# Reshaping a nanobody against a response regulatory domain

The target was a response regulatory domain-containing protein, possibly just one domain of it. The site took in two neighbouring strands and the loops and helices around them, mixing hydrophobic surface with acidic side chains.

Target sequence: MSAPLALTVEDSTDQSALLRLLLEREGFEVFATADAESAIAAFAEISPSLAIIDLRLPGLTGEECSQRLRERFPDCFIVISSVLDPADYPEADAALPKPVTSAAMHELVVGLAA

Starting nanobody: QVQLQESGGGLVQPGGSLRLSCAASGFTLSYSYVYWVRQAPEKGLEWVSTIRRSGSNTYYKDSVKGRFTVSRDNAKNTLYLQMNSLKPEDAAQYYCAKMFFIVSPDSRYYASRGQGTQVTVSS

Folding the sequences together gives this model.
């Protein structure tokens, strides 16, 4: 049984490394990208079951990225993670406001169906 | 505005059947993860069933497998739960819920749900 794949879209190197550490602790393989364009380019090569997307990205917005993900991978669980107020987040399956903690990541993962 | 409205509950004898409905408005059901959950007196919310956004897979709590079937009618924007072989332990207020986690600074689980529909099983 292969590990589930998480896609992260995060332009901060430190935040991206934190997400990888926390996701790997939860049993995910991680495909990390620094912008929405790189994530979309990878759609032909990956099949993520979980995506964690920052709103503040260079180029295409996190909202556009999430729309593309939803269209391409209709069963992927889409999470927005930002320093912005969660009231300003676009529609997603869950919110993971920064700063991201081990406890919050665990609660997110146990909230997934299956 | 987003609304979920559950219906179809009632009083039934052990072994009986009920079909619950969850009508959604203000959003498209097939674009969201929406769950059947239930709450018995003095207990927390208990997950019951989920259907994938694509409709490809359905999932069930072990205690209801083989007895409950979740389905969705996209044209009516409505989620259903067919409950067969009902047992007294299934008695609860049933909700459809749209999960959304707020984990900082109010680090808590938050699920948008309707008012629920009561299922009562008595001999």
């Amino acid at each position: 049984m292969s590990a589930p794949l998480a896609l992260t879209v995060e332009d901060s190197t430190d935040q991206s490394a934190l997400l990888r550490l926390l996701l790997e602790r939860e049993g995910f393989e991680v495909f990390a990208t620094a912008d929405a364009e790189s994530a979309i380019a990878a759609f032909a090569e990956i099949s993520p079951s979980l995506a964690i997307i920052d709103l503040r990205l260079p180029g295409l917005t996190g909202e556009e990225c999430s729309q593309r993900l939803r269209e391409r991978f209709p069963d992927c669980f889409i999470v927005i993670s930002s320093v912005l107020d969660p009231a300003d987040y676009p529609e997603a399956d869950a919110a993971l406001p920064k700063p991201v903690t081990s406890a919050a990541m665990h609660e997110l993962v146990v909230g997934l169906a299956a | 505005q987003v609304q979920l409205q559950e219906s179809g509950g009632g009083l039934v004898q052990p072994g009986g059947s009920l079909r619950l409905s969850c009508a959604a408005s203000g959003f498209t059901l097939s674009y969201s993860y929406v769950y059947w959950v239930r709450q018995a007196p003095e207990k927390g919310l208990e997950w019951v069933s989920t259907i994938r956004r694509s409709g490809s897979n359905t999932y069930y709590k072990d205690s209801v497998k083989g007895r409950f079937t979740v389905s969705r009618d996209n044209a009516k924007n409505t989620l259903y739960l067919q409950m067969n072989s009902l047992k007294p332990e299934d008695a609860a207020q049933y909700y459809c819920a749209k999960m959304f986690f707020i984990v900082s600074p109010d680090s808590r689980y938050y699920a948008s749900r309707g008012q629920g529909t009561q299922v009562t099983v008595s001999s």

Every structure and outcome here came from computation, and no affinity was measured. Each trial changed the best nanobody so far, which we will call the baseline. Numbering is sequential along each chain, rather than by an antibody scheme.

## Trial 1: S32N and F101P

In the nanobody's CDR1, S32 hydrogen-bonded to target E91, while F101 in CDR3 only grazed target A95. Together, the changes were predicted to diminish binding, so the baseline stood. No reliable pose emerged to tell us which was responsible.

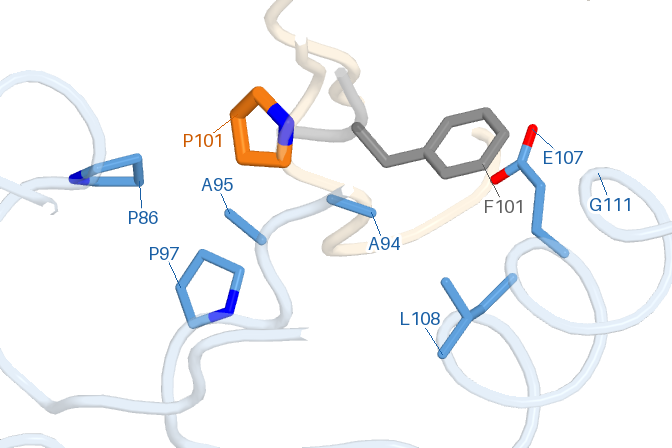
F101P near target A95 and P97, with the old side chain gray, the new one orange and target residues blue. The close-ups each come from a single predicted structure, whose polar contacts are dashed; the text follows the consensus of the predictions, so the two can differ.

## Trial 2: Y31D

Y31, in CDR1, just brushed target R70. Aspartate was predicted to boost binding, and it entered the baseline. D31 was also only in marginal contact, but in CDR3, I102 now rested against target L96 and R108 against target E107. Attraction to the target's positive R70 may have helped, though the local contacts hardly explained the gain.

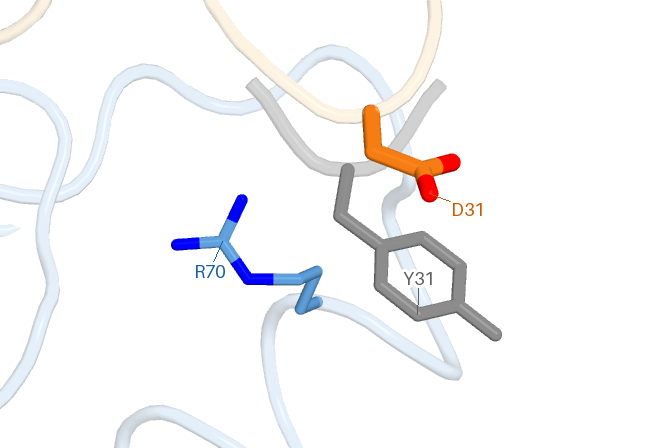
Y31D beside target R70.

## Trial 3: S54D and P105E

S54 in CDR2 hydrogen-bonded to target D75 through both backbone and side chain, and P105 in CDR3 lay against target A103. This pair was predicted to diminish binding sharply and was dropped. Without a dependable pose, repulsion between the two aspartates remained a guess.

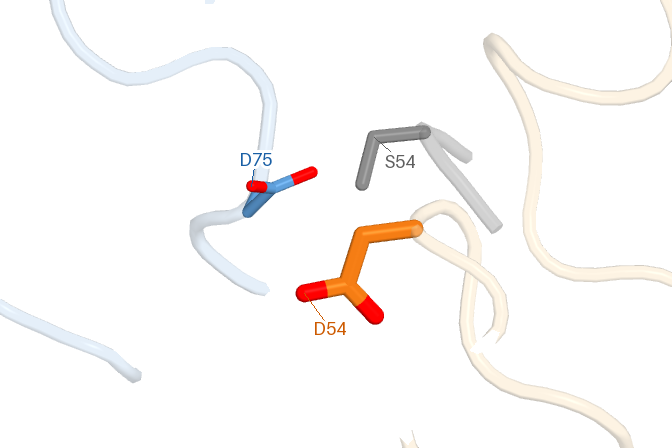
S54D beside target D75.

## Trial 4: R108I

R108 held target E107, on a helix, through packing, a salt bridge and a hydrogen bond to its backbone. Isoleucine was predicted to diminish binding, so arginine stayed. The complex could not be modelled reliably, but a hydrocarbon side chain would presumably forfeit both polar links.

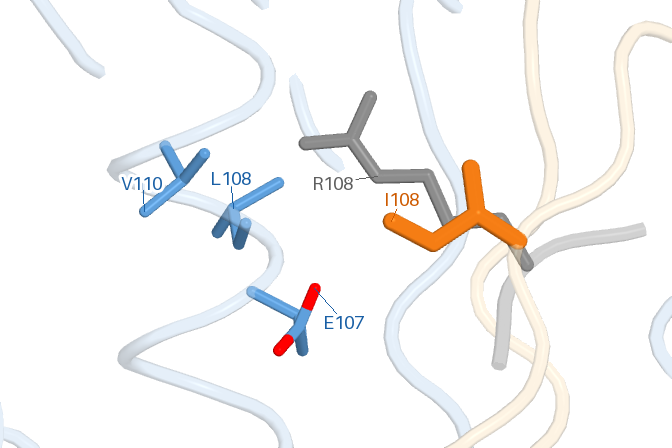
R108I with target E107, L108 and V110.

## Trial 5: D31T and R108W

D31 skimmed target R70, and R108 paired with target E107. Predicted binding diminished, and neither change was kept. The pose was uncertain, although each change removed a charge that complemented the target, so either could have mattered.

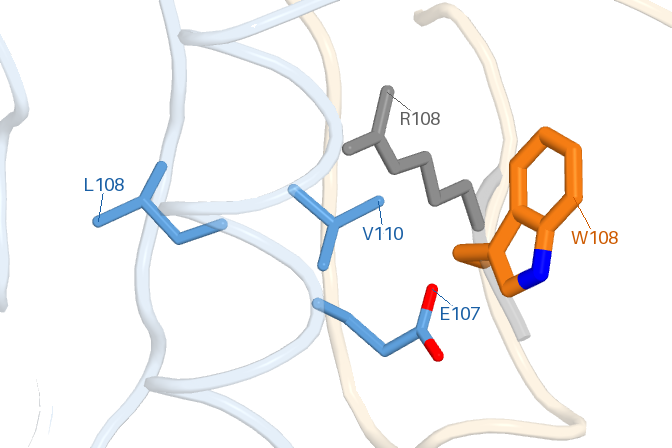
R108W with target E107, L108 and V110.

## Trial 6: Y35R

Y35 in CDR1 leaned on target F77 and hydrogen-bonded to the backbone of target D93. Arginine was predicted to diminish binding and was set aside. No trustworthy structure resulted; perhaps a flexible, charged chain could not replace a ring against phenylalanine.

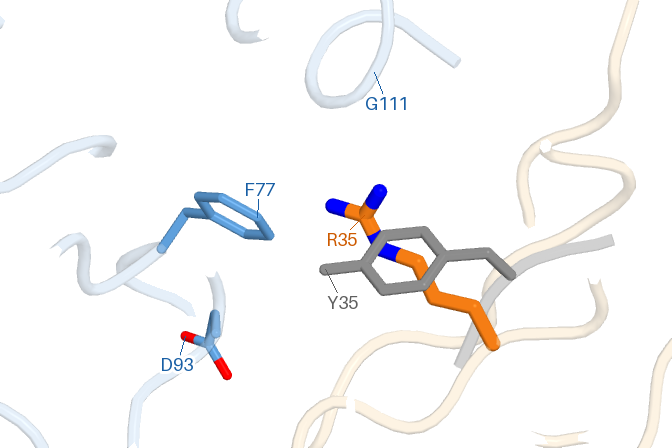
Y35R with target F77, D93 and G111.

## Trial 7: Y33R

Nearby, Y33 packed against target F77 and D93 and hydrogen-bonded to the backbone of target D75. The change was predicted to diminish binding, leaving the baseline alone. R33 actually preserved those contacts and added a salt bridge to D93. However, the nanobody's Y35 lost both its contacts, and framework W47 left target G111, which probably outweighed the new bridge.

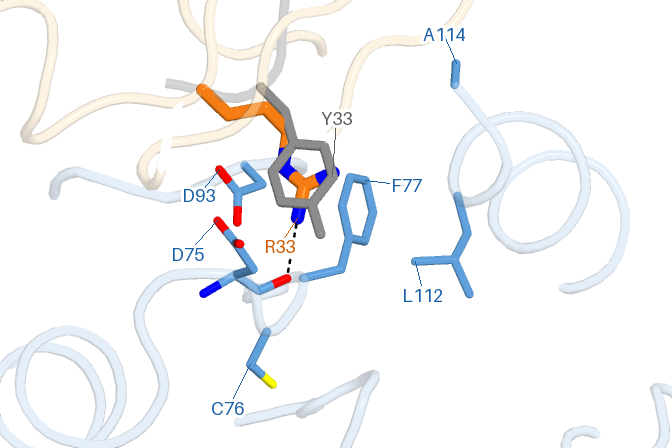
Y33R among target D75, F77 and D93.

## Trial 8: Y35H and S54R

Y35 engaged target F77 and D93, while S54 bonded to target D75. Replacing both diminished predicted binding, and the pair was discarded. With no convincing pose, there was no telling whether arginine reached the aspartate or which change did the harm.

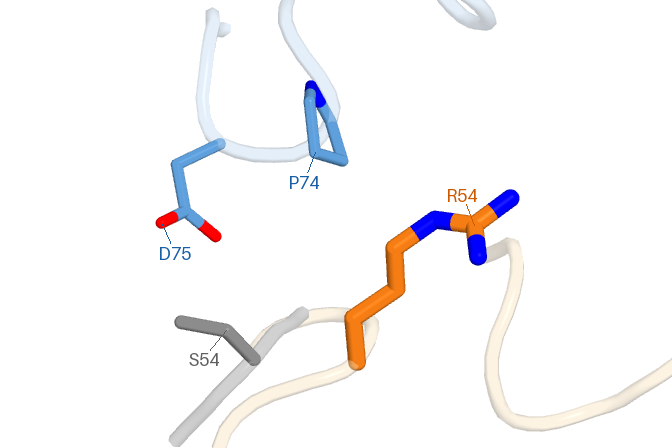
S54R near target P74 and D75.

## Trial 9: R52S and S54T

Both CDR2 residues met target D75, R52 by packing and S54 by hydrogen bonds. The changes were predicted to boost binding greatly, and both joined the baseline.

S52 now hydrogen-bonded to D75 as well as packing there, while T54 kept serine's bonds and added packing. The nanobody's Y33 also settled against D75, and its R53 against target R70. Small hydroxyl side chains seemed to cradle the carboxylate well, though the credit could not be divided between them.

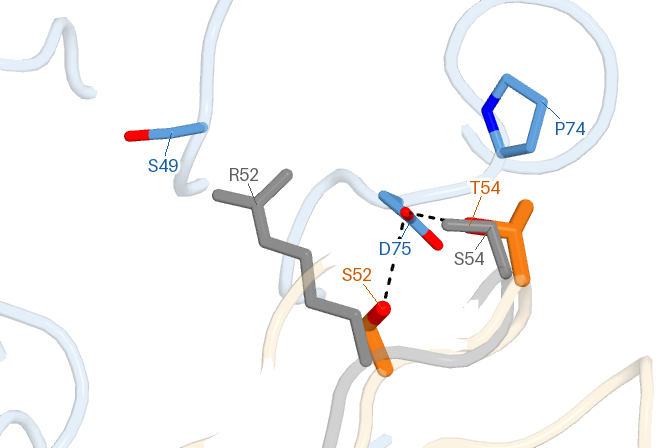
R52S and S54T with target S49, P74 and D75.

## Trial 10: S52H and F101I

S52 bonded to target D75, and F101 by now nestled among target P86, Y89 and A95. Predicted binding diminished steeply, so both were retained. No firm pose was available, but crowding at D75 and loss of the aromatic ring were both plausible causes.

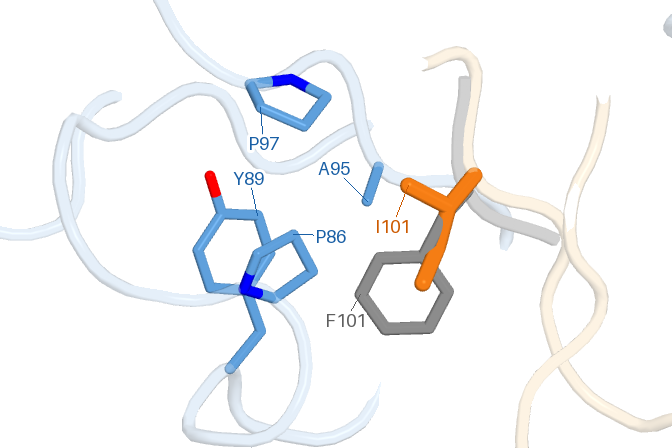
F101I among target P86, Y89, A95 and P97.

## Trial 11: Y33R and Y35K

These two tyrosines shared target F77 and D93, with Y33 also contacting target D75. The double change was predicted to diminish binding severely and went no further. Its pose was unresolved; stripping both rings from F77 may have been costly despite the acids nearby.

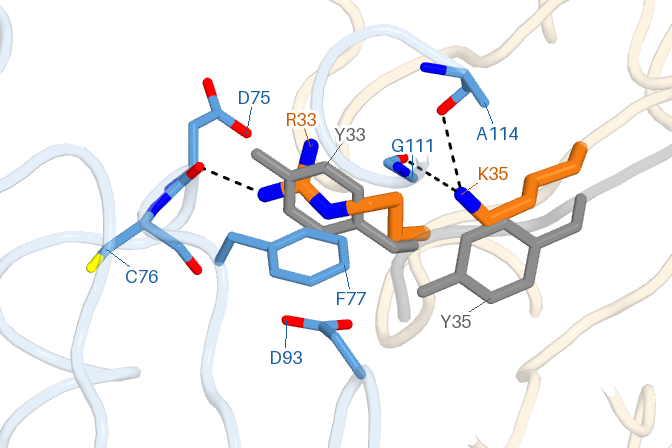
Y33R and Y35K with target D75, F77 and D93.

## Trial 12: R53V

R53 formed a salt bridge with target D93 and hydrogen bonds to the backbone of target P74 and C76, but pressed against the target's like-charged R70. Valine left predicted binding about the same and was not adopted. It packed against R70 and P74 and kept the bond from its own backbone to target D75. Relief from repulsion may have offset the lost polar links.

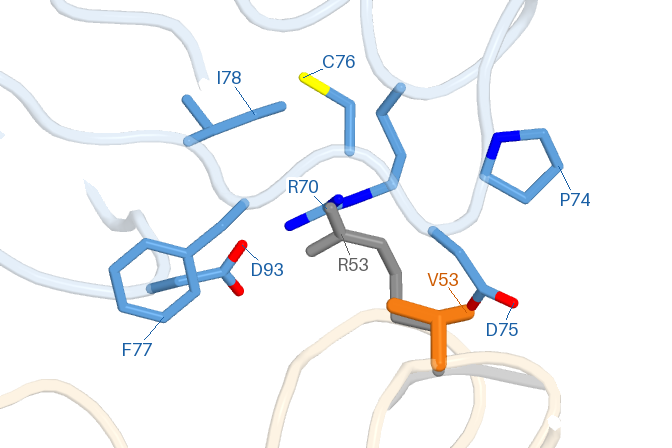
R53V with target R70, P74, D75 and D93.

## Trial 13: M99I

M99 in CDR3 lay across target A92 and A94. Isoleucine was predicted to diminish binding greatly, and methionine stayed. I99 touched the same alanines, yet F101 lost target Y89, and R108 lost its bond to the backbone of target V110. Branching close to the backbone may have shifted the loop.

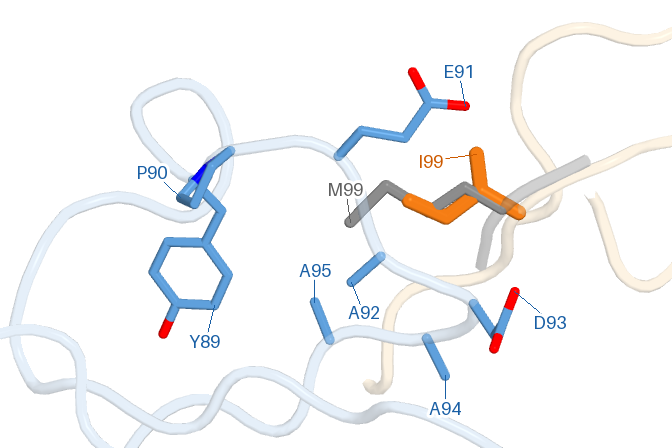
M99I near target Y89, A92 and A94.

## Trial 14: R108N

In this baseline, R108 salt-bridged to target E107 and bonded to the backbone of both E107 and V110. Predicted binding was essentially unchanged, as was the baseline. N108 hydrogen-bonded to E107, while the nanobody's M99 and F100 traded some contacts for others. A neutral hydrogen-bonding partner apparently could suffice.

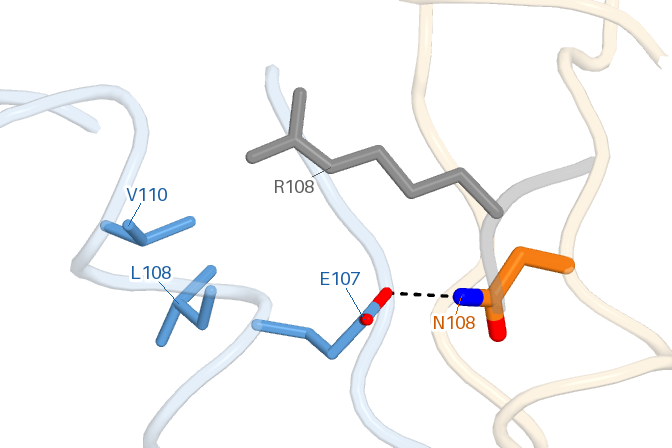
R108N with target E107, L108 and V110.

## Trial 15: Y35E and F100W

Y35 contacted target F77 and D93; F100 in CDR3 packed against target F77, A94 and L108 and paired backbones with target A95. The changes were predicted to diminish binding heavily and were dropped. E35 made no stable contact, W100 kept only A94, and neighbouring CDR3 residues lost packing. Added charge, added bulk or both may have disrupted the hydrophobic centre.

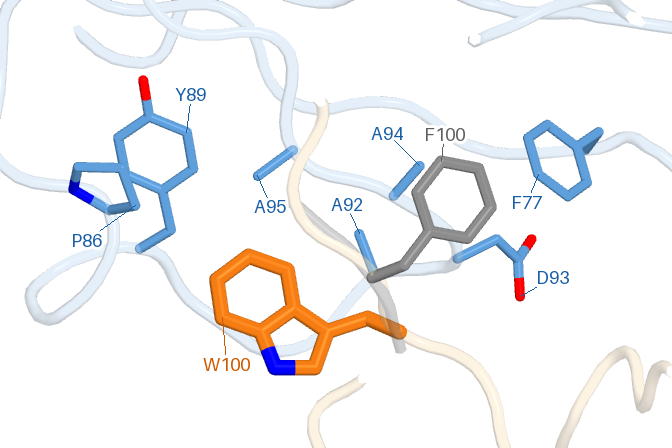
F100W near target F77, A94 and A95.

## Trial 16: M99K and R108H

M99 covered target A92 and A94, while R108 held target E107 and V110. Binding was predicted to diminish sharply, and the baseline stood. K99 merely brushed target D93, and H108 found no lasting partner. Despite gains near the target's C-terminus, the nanobody's Y35, K98 and F100 each lost a contact, suggesting a wider displacement.

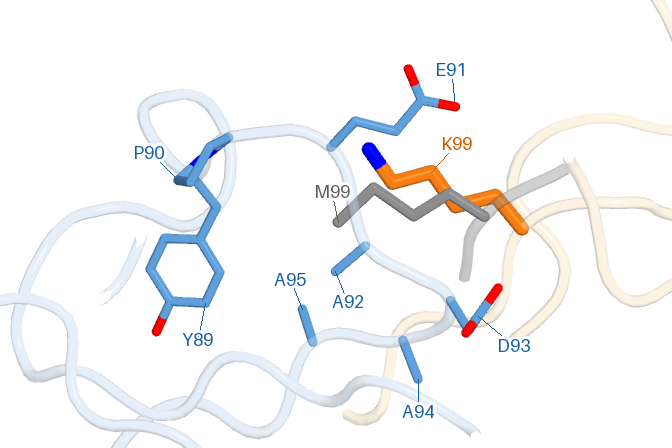
M99K near target A92, D93 and A94.

## Trial 17: R108I

This change returned on the newer baseline, where R108 bonded to target E107 and V110. It was again predicted to diminish binding and was not kept. I108 still packed against E107 but made no polar links, and I102 lost target L96. Set beside asparagine, this suggested that hydrogen bonding mattered here.

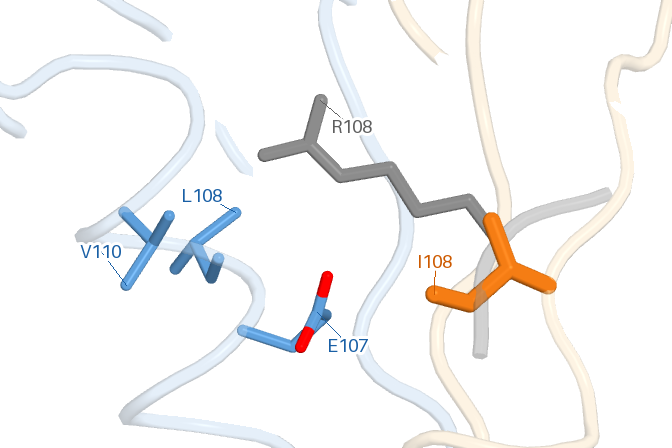
R108I with target E107, L108 and V110.

## Trial 18: K98Y

K98, at the start of CDR3, formed a salt bridge with target E91. Tyrosine made little difference to predicted binding, so lysine remained. Y98 only skimmed target E91, A92 and D93, but the nanobody's M99 gained packing against E91, possibly compensating.

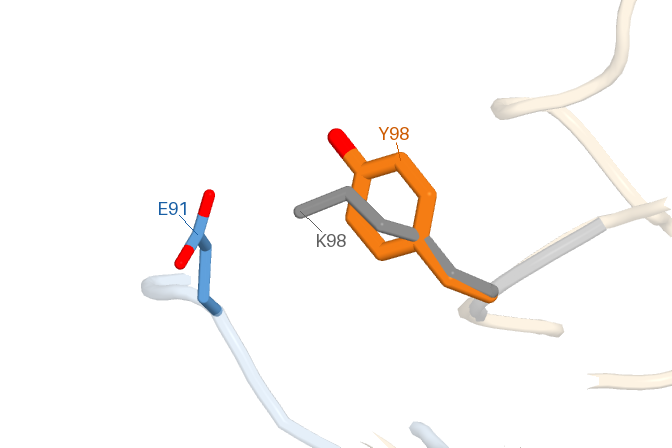
K98Y beside target E91.

## Trial 19: S56K

S56 in CDR2 lay at the fringe of target D75. Predicted binding held roughly level, and serine stayed. Lysine scarcely reached D75 either, so its charge probably had little to contribute.

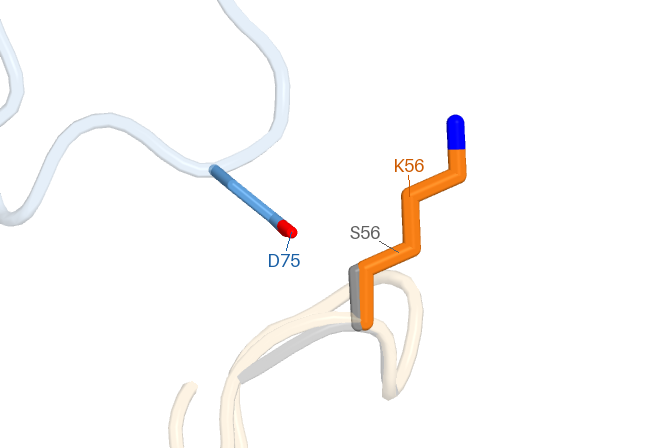
S56K beside target D75.

## The resulting design and what the target wanted

The best design came from trial 9 and carried Y31D, R52S and S54T. Together they were predicted to boost binding greatly over the start, and the interface was modelled with confidence.

Final nanobody: QVQLQESGGGLVQPGGSLRLSCAASGFTLSDSYVYWVRQAPEKGLEWVSTISRTGSNTYYKDSVKGRFTVSRDNAKNTLYLQMNSLKPEDAAQYYCAKMFFIVSPDSRYYASRGQGTQVTVSS

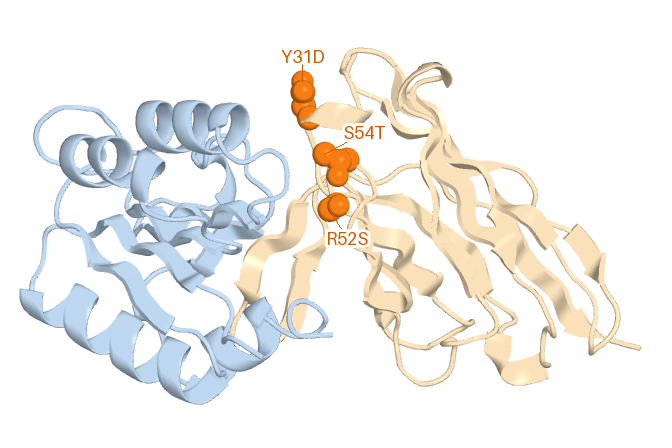
The final complex, with the target pale blue, the nanobody pale orange and the changed side chains as orange spheres.

The predictions favored small hydroxyl side chains at nanobody positions 52 and 54 around target D75, tyrosines at 33 and 35 against target F77 and D93, and aspartate over tyrosine at 31. In CDR3, they favored unbranched M99 followed by hydrophobic F100, F101 and I102, with F100 and I102 pairing backbones with the target strand at A95. Nanobody position 108 did best with a hydrogen-bond donor to target E107, either arginine or asparagine.

Nanobody positions 53, 56 and 98 each tolerated the one substitution tried. The predictions argued against trading the interface tyrosines at 33 and 35 for charged residues, and against isoleucine at 99 or 108. Although this site was rich in acids, the models favored close fit and hydrogen bonds over extra positive charge.